Designing a minibinder against a DarT domain-containing protein

The target was a DarT domain-containing protein from an unclassified Clostridium, possibly a single domain of it.

Target sequence: MKGLYHYTSTFHLPQILSCDYLKLTRGILDDYAVWFTTSITPSGNGLEGSVVDKGEIRFVMKDILAIKWKDYRKKFTKGKDRILREKWADALEVNQKPGTWWLTTDFVTLDNVQAIENIRTGIKIDFPAPIDEILDKLI

Starting minibinder: GRSERFRRLREQYRRQQEAFDDFFNAGYERLEASGNEEKLRFFLRLRDFFDENFFNGSPPEFSAVMRLVNELLDEVR

The two are predicted to dock like this:
């Protein structure tokens, strides 16, 4: 059973906790997904050079239904807009570790989260916990 | 406290966003002048994607956007 992580920033953490879900990301061709990785580090997941530092916070997921990027990519690059979708998928993978990427197209509520960790400090909090306690310890 | 820290971060990110707006506006002018509608349309999708995801916790596909924008600009020289 592979462990899935969702990486984000301290900037976004309060909104995620307030909303009680991980937001579907609208893709460049109106495809929506929530992204995960099996990597214990944020490197190789398209997070380097981000305007917002998404290598700060790690959500440790419970067992969730998700699909591998390489399987999603086969479907994503078929049919309409195939050439553009292939260019985008290729650009995403440059200098990355796409073998660790997983995603889902379904809503992911936080009852699917086992723990939340600040990677920079090493502080980890089992979830659920009071929101103010999470913010005080991880930000 | 936390609200003051987040206020300073939002101001910092707003200034960064203004610099990226200048970059994308210059790219728009070059691609519009090229007359290549297909490349302009793809550029606009990349710009819209970047703007929508700048602050909202989306995966940072930033390097992919910049790579593809620069490729488009090189192709219309």
């Amino acid at each position: 059973m592979k462990g899935l992580y969702h990486y984000t920033s301290t900037f976004h953490l309060p909104q995620i906790l307030s909303c009680d879900y991980l937001k579907l990301t609208r893709g460049i061709l109106d495809d929506y997904a929530v992204w995960f990785t099996t990597s214990i580090t944020p490197s190789g997941n398209g997070l380097e050079g981000s305007v917002v530092d998404k290598g700060e916070i790690r959500f440790v997921m419970k067992d969730i239904l998700a699909i591998k990027w390489k399987d999603y990519r086969k479907k994503f690059t078929k049919g309409k807009d195939r050439i553009l979708r292939e260019k985008w998928a290729d650009a995403l993978e440059v200098n990355q570790k796409p073998g660790t990427w997983w995603l889902t197209t379904d809503f992911v509520t936080l009852d699917n989260v086992q723990a939340i960790e600040n990677i920079r400090t090493g502080i980890k909090i089992d979830f659920p916990a009071p929101i103010d306690e999470i913010l005080d310890k991880l930000i | 406290g936390r609200s003051e820290r987040f206020r300073r971060l939002r101001e910092q990110y707003r200034r960064q966003q203004e610099a990226f707006d200048d970059f994308f506006n210059a790219g728009y002018e070059r691609l519009e002048a090229s007359g290549n509608e297909e490349k302009l349309r793809f550029f606009l999708r990349l710009r819209d994607f970047f703007d929508e995801n700048f602050f909202n916790g989306s995966p940072p596909e930033f390097s992919a956007v910049m790579r593809l924008v620069n490729e488009l600009l090189d192709e219309v020289r």

Every structure and binding effect described here was computed rather than measured.

The first candidate was Q16I+P60D+A64F+R67L. The binder's Gln16 grazed the target's Val51, while its Pro60 lay on Gly46, Ala64 on Trp88, Ala91 and Leu92, and Arg67 on Val94. Predicted affinity fell sharply, and no reliable pose emerged. Phenylalanine may have overfilled the space at position 64, though no mutation could be blamed individually.

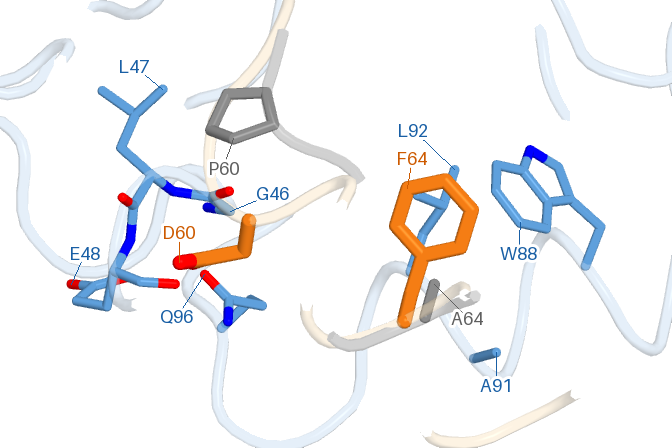
P60D and A64F, laid onto the earlier pose near Gly46, Trp88 and Leu92, with old side chains gray, new ones orange and target residues blue. Here and below, any dashes link polar atoms that lie close in one sampled model; the text follows the consensus of the predictions, so the two can differ.

F49A removed a helix 2 ring that rested on the target's Gly27, Ile28 and Trp88. Predicted binding was about the same, so the starting design remained the incumbent. Alanine only brushed the target, but the binder's Phe42 gained contact with Ile28, perhaps compensating.

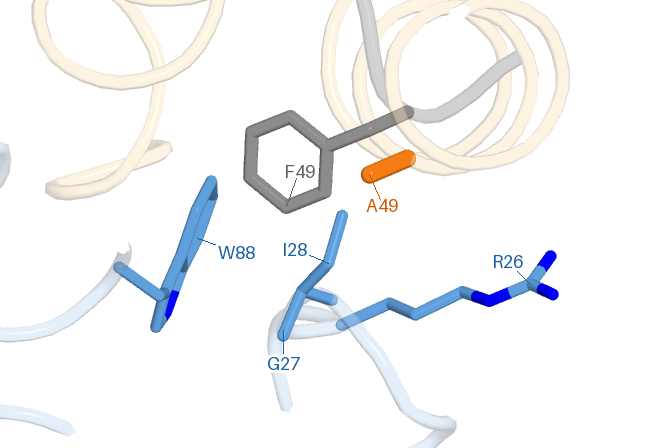
F49A beside the target's Gly27, Ile28 and Trp88.

In F6S+Y13L+P60A, the original residues touched the target's Pro14 and Ile139 (Phe6), Phe11 and Val52 (Tyr13), and Gly46 (Pro60). The calculation showed no clear preference. Ser6 lost steady contact, Ala60 made only glancing ones, and Leu13 settled on the target's Val51 and Val52. Gains and losses may have cancelled.

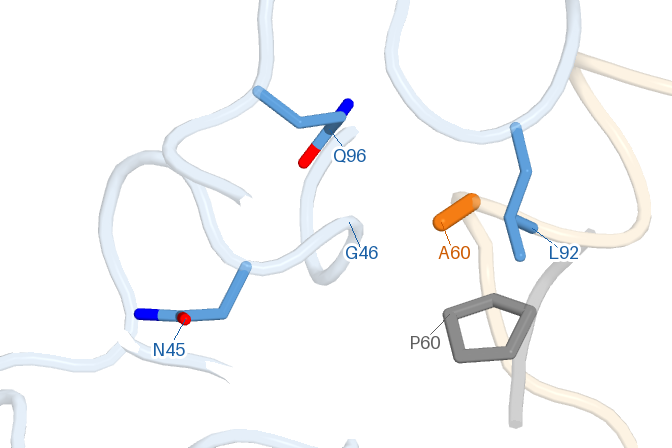
P60A near the target's Gly46, Leu92 and Gln96, with the old binder laid onto the new pose.

F49E put an acid in place of the ring on the target's Gly27, Ile28 and Trp88. It was strongly disfavored by the calculation and yielded no trustworthy pose. Since alanine was tolerated, the likely cost was burying a charge against a nonpolar surface.

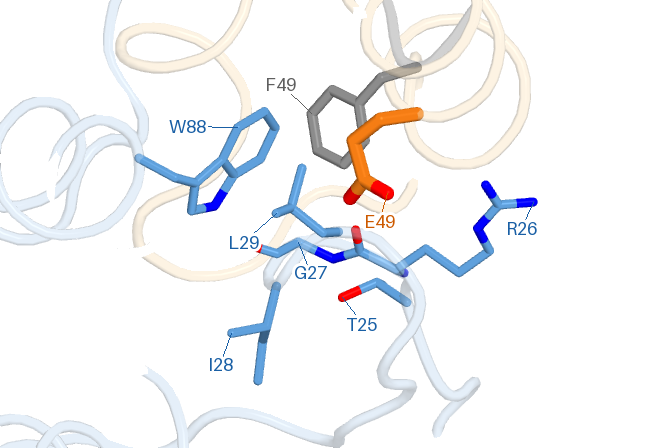
F49E near the target's Gly27, Ile28 and Trp88.

Next came R45K+R67K+L68V. Arg45 lay against the target's Ile28 and Leu29 and hydrogen-bonded to the Ile28 backbone; Arg67 touched Val94, and Leu68 covered Trp88 and Ala91. Predicted binding was much weaker, and the binder could not be placed with confidence. Both charges were preserved, so altered shape was a plausible cause, particularly the shorter valine, which also suits helices poorly.

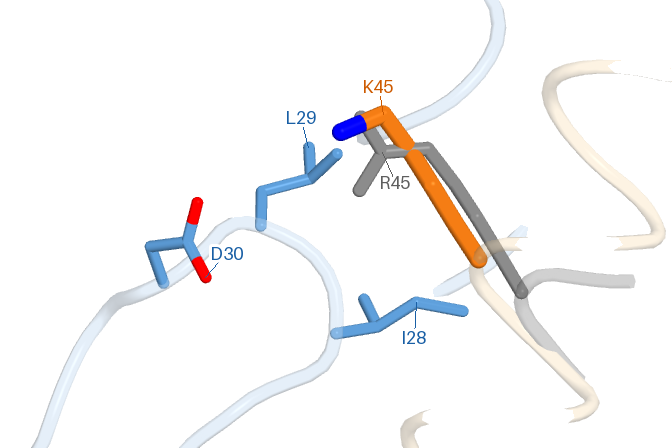
R45K beside the target's Ile28, Leu29 and Asp30.

Y13W+F42L+N56Q changed Tyr13, on the target's Phe11 and Val52, Phe42, on its Leu84, and Asn56, at the edge of its His12 and Lys23. Predicted affinity was lower. The replacements kept those partners and Trp13 added the target's Val51, although the binder's Phe20 lost it. The contacts offered no clear explanation.

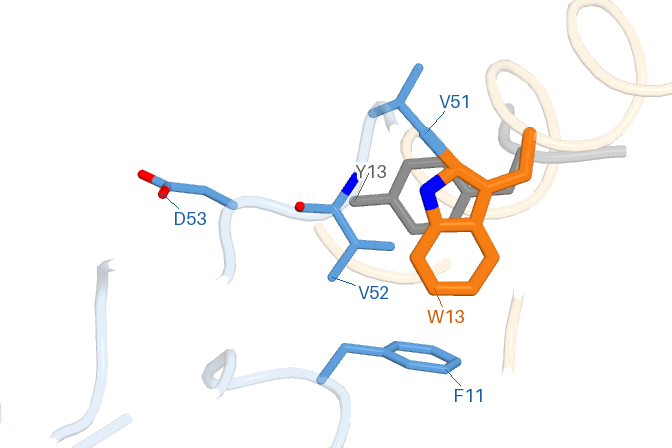
Y13W among the target's Phe11, Val51 and Val52.

N56E placed an acid at the end of helix 2, where asparagine only skimmed the target's His12 and Lys23. Predicted affinity rose, and this candidate became the incumbent. Glu56 formed a backbone hydrogen bond with the target's Lys54. Negative charge probably suited the two nearby lysines, although no salt bridge appeared in this model.

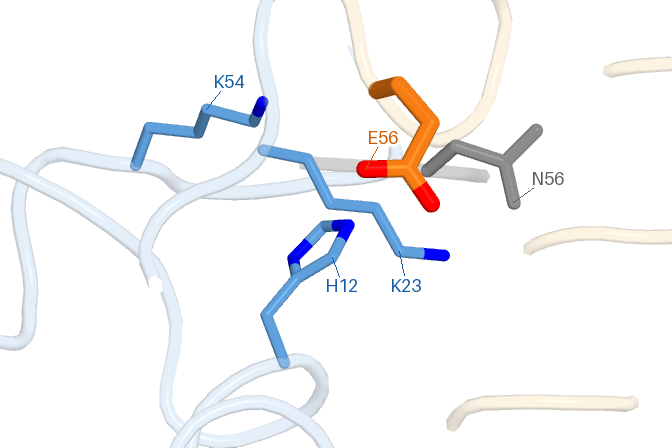
N56E near the target's His12, Lys23 and Lys54.

P60M replaced a proline near the start of helix 3 that now sat against the target's Ser43, Gln96 and Trp101. The mutation was expected to reduce affinity. Methionine reached the target's Leu92 and Trp101, but the binder's Glu56 lost its hydrogen bond. The longer side chain may have displaced the neighboring turn.

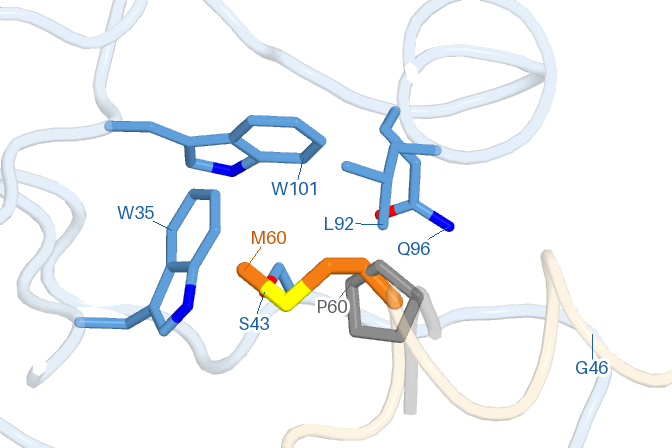
P60M among the target's Ser43, Leu92, Gln96 and Trp101.

R67I exchanged the helix 3 arginine on the target's Val94 for a branched hydrocarbon. Predicted affinity held steady, and the mutation was not kept. Isoleucine made the same contact, suggesting that charge mattered little here.

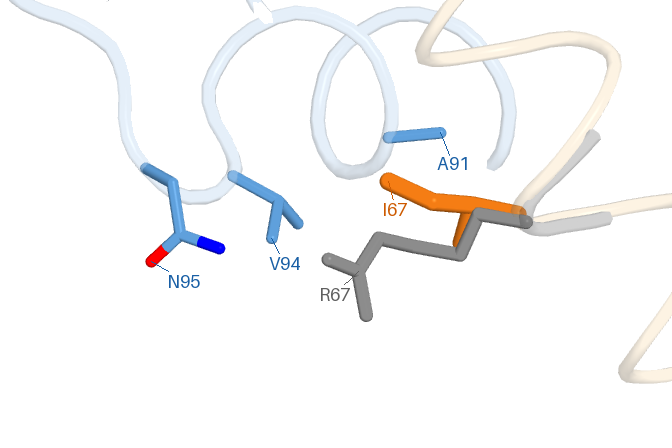
R67I beside the target's Val94.

R2Y altered helix 1, where Arg2 formed a salt bridge with the target's Asp136 and leaned on its Leu135 and Ile139. Predicted binding was weaker. Tyrosine retained only Leu135, so losing the charge pair was the likely cost.

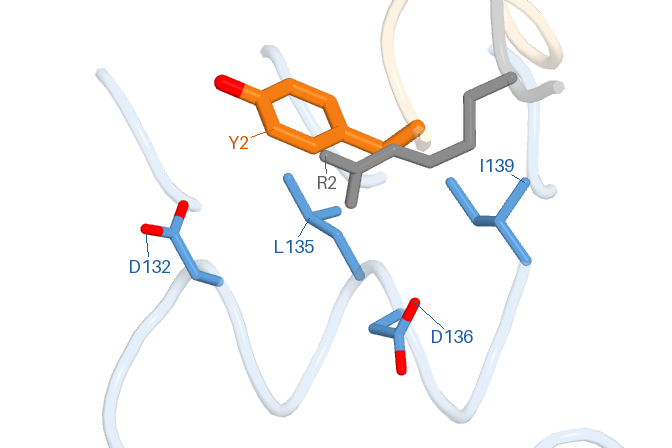
R2Y near the target's Leu135, Asp136 and Ile139.

The next candidate was L9T+Y13L+D48R+G57M. Leu9 grazed the target's Thr10, Tyr13 covered Phe11, Val51 and Val52, Asp48 had no steady partner, and Gly57 made a backbone hydrogen bond to Lys54. The calculation favored this set, which became the incumbent. Thr9 met the target's Phe11, Leu13 kept the tyrosine's partners, and Met57 made no steady contact. Arg48 formed a salt bridge with the target's Asp30, despite lying near its like-charged Arg26. That bridge may have helped, but its effect was not isolated.

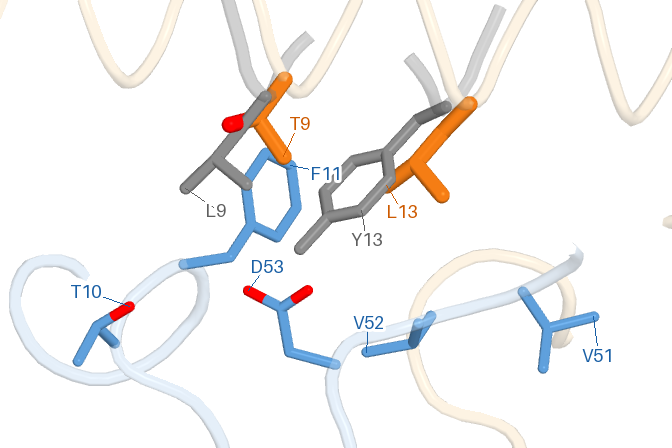
Y13L and L9T near the target's Phe11, Val51 and Val52.

R45S+L46Y+R67K+L68A changed residues resting on the target's Leu29 (Arg45), Ile28 and Trp88 (Leu46), Val94 (Arg67), and Lys87, Trp88 and Ala91 (Leu68). Predicted affinity fell steeply, leaving no dependable pose. Enlarging one leucine and truncating the other plausibly spoiled the fit around the target's Trp88, though the other mutations could have contributed.

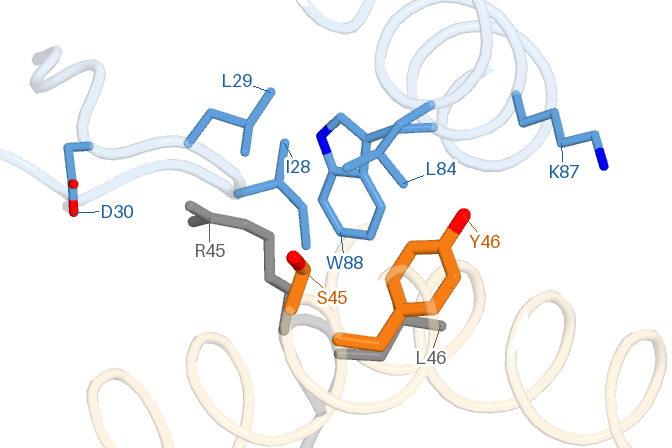
L46Y and R45S near the target's Ile28, Leu29 and Trp88.

In R5Y+F6Y+F42Y+E61T, Arg5 had brushed the target's Thr10 and Ile139, while Phe6 lay on Pro14 and Ile139, Phe42 on Leu84 and Lys87, and Glu61 on Trp88 and Leu92. Predicted affinity was far lower. Tyr5 and Tyr6 both hydrogen-bonded to the target's Thr10, but Tyr6 lost Ile139, Tyr42 lost Lys87, Thr61 lost Leu92, and the binder's Leu46 left Trp88. The new polar contacts apparently did not repay the lost packing.

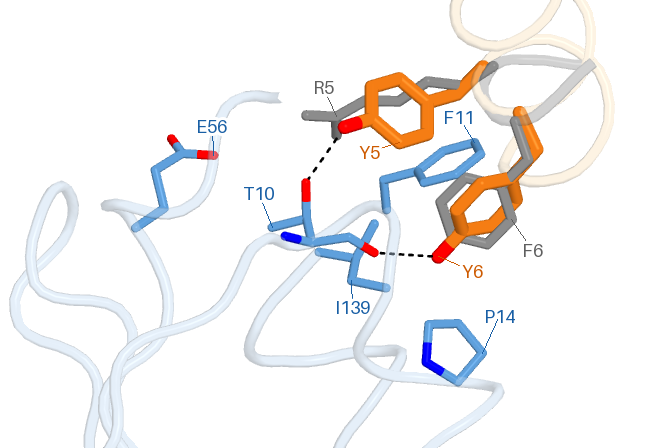
F6Y and R5Y near the target's Thr10, Phe11, Pro14 and Ile139.

F49I offered an aliphatic substitute for the ring on the target's Gly27, Ile28 and Trp88. It was disfavored by the calculation. Isoleucine kept all those partners, so the contacts did not explain the result. Because alanine had been tolerated in the starting design, awkward branching near the backbone seemed likelier than insufficient size.

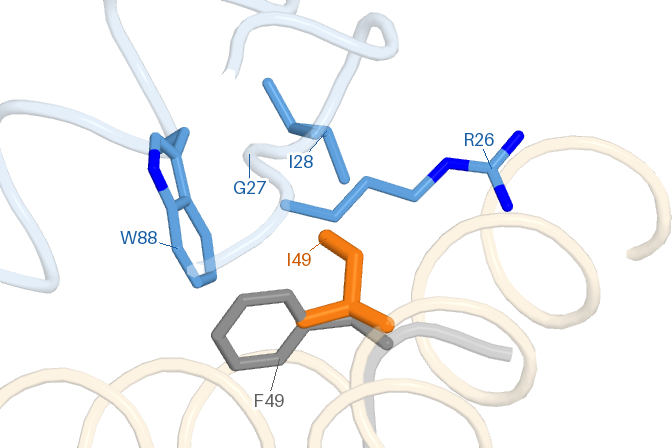
F49I against the target's Gly27, Ile28 and Trp88.

Q12L replaced a helix 1 glutamine that just reached the target's Gly49. Predicted binding was essentially unchanged, and the incumbent stayed. Leucine found no steady partner, so its added hydrophobicity probably went unused.

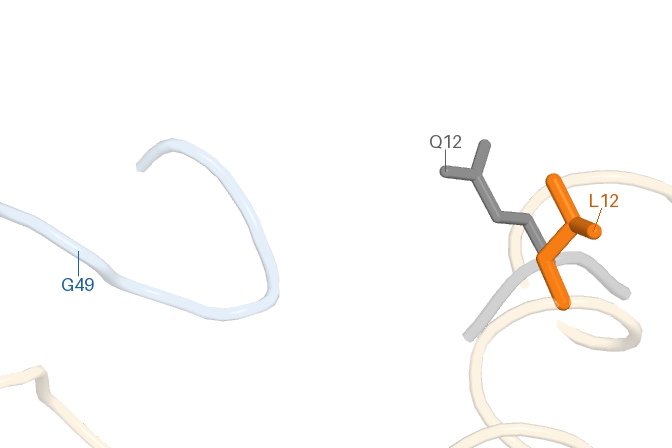
Q12L near the target's Gly49.

R45I+P59G+P60A changed Arg45, on the target's Leu29, and the prolines opening helix 3, with Pro59 on Gly44 and Pro60 on Ser43, Gln96 and Trp101. The combination was expected to enhance affinity and became the incumbent. Ile45 packed against the target's Ile28 and Leu29, while Gly59 and Ala60 each made a backbone-to-backbone hydrogen bond with its Gly46. Proline lacks an amide hydrogen, so replacing it probably freed donors for that loop. P60A had appeared earlier in a neutral combination, and none of these mutations was tested alone.

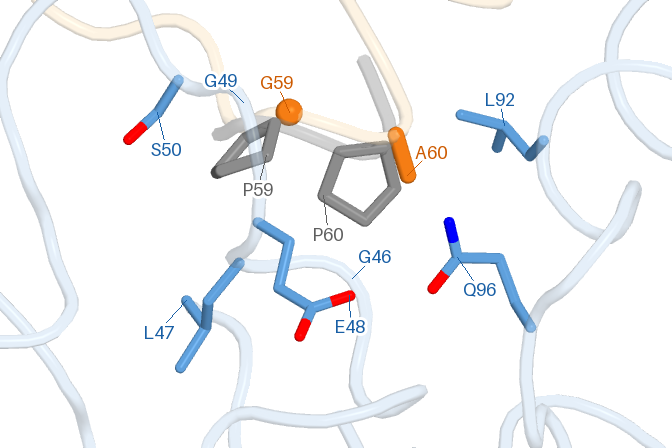
P60A and P59G beside the target's Gly46 and Gln96.

F62M replaced a helix 3 ring lying on the target's Val51. Predicted affinity hardly moved, and the mutation was not adopted. Methionine made only glancing contact with that valine, suggesting the ring contributed little.

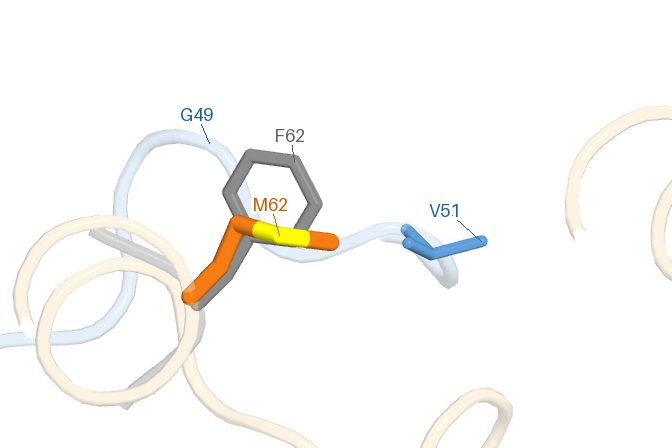
F62M near the target's Gly49 and Val51.

The best design therefore carried L9T+Y13L+R45I+D48R+N56E+G57M+P59G+P60A. Its predicted binding was far stronger than that of the starting design, and its interface was modelled with confidence.

Final sequence: GRSERFRRTREQLRRQQEAFDDFFNAGYERLEASGNEEKLRFFLILRRFFDENFFEMSGAEFSAVMRLVNELLDEVR

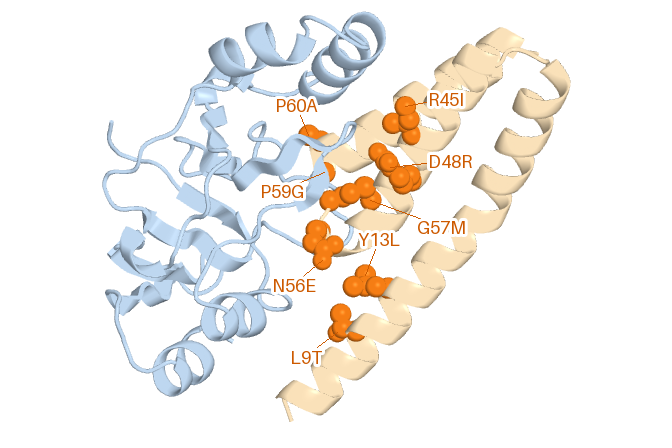
The final complex, with the target pale blue, the binder pale orange and side chains that differ from the start as orange spheres.

Overall, the predictions favored close nonpolar packing around the target's Ile28, Leu29, Trp88 and Ala91, supplied by the binder's Ile45, Leu46, Phe49, Ala64, Val65 and Leu68. A second patch, spanning the target's Phe11, Pro14, Val51 and Val52, was covered mainly by the binder's Phe6 and Leu13. The best design also used small residues with free amides at positions 59 and 60 to meet the target's Gly46. Its charges were largely complementary, pairing binder with target as Arg2 with Asp136, Arg41 with Asp81, Arg48 with Asp30, Glu52 with Arg26, and Glu56 with Lys23.

The calculations argued against glutamate or isoleucine at binder position 49, methionine at 60 and tyrosine at 2. Shortening Leu68 or enlarging Ala64 or Leu46 also looked risky, though only in combinations. Positions 12, 62 and 67 each accepted a nonpolar substitute with no predicted gain, so hydrophobicity appeared useful only where its shape matched the target.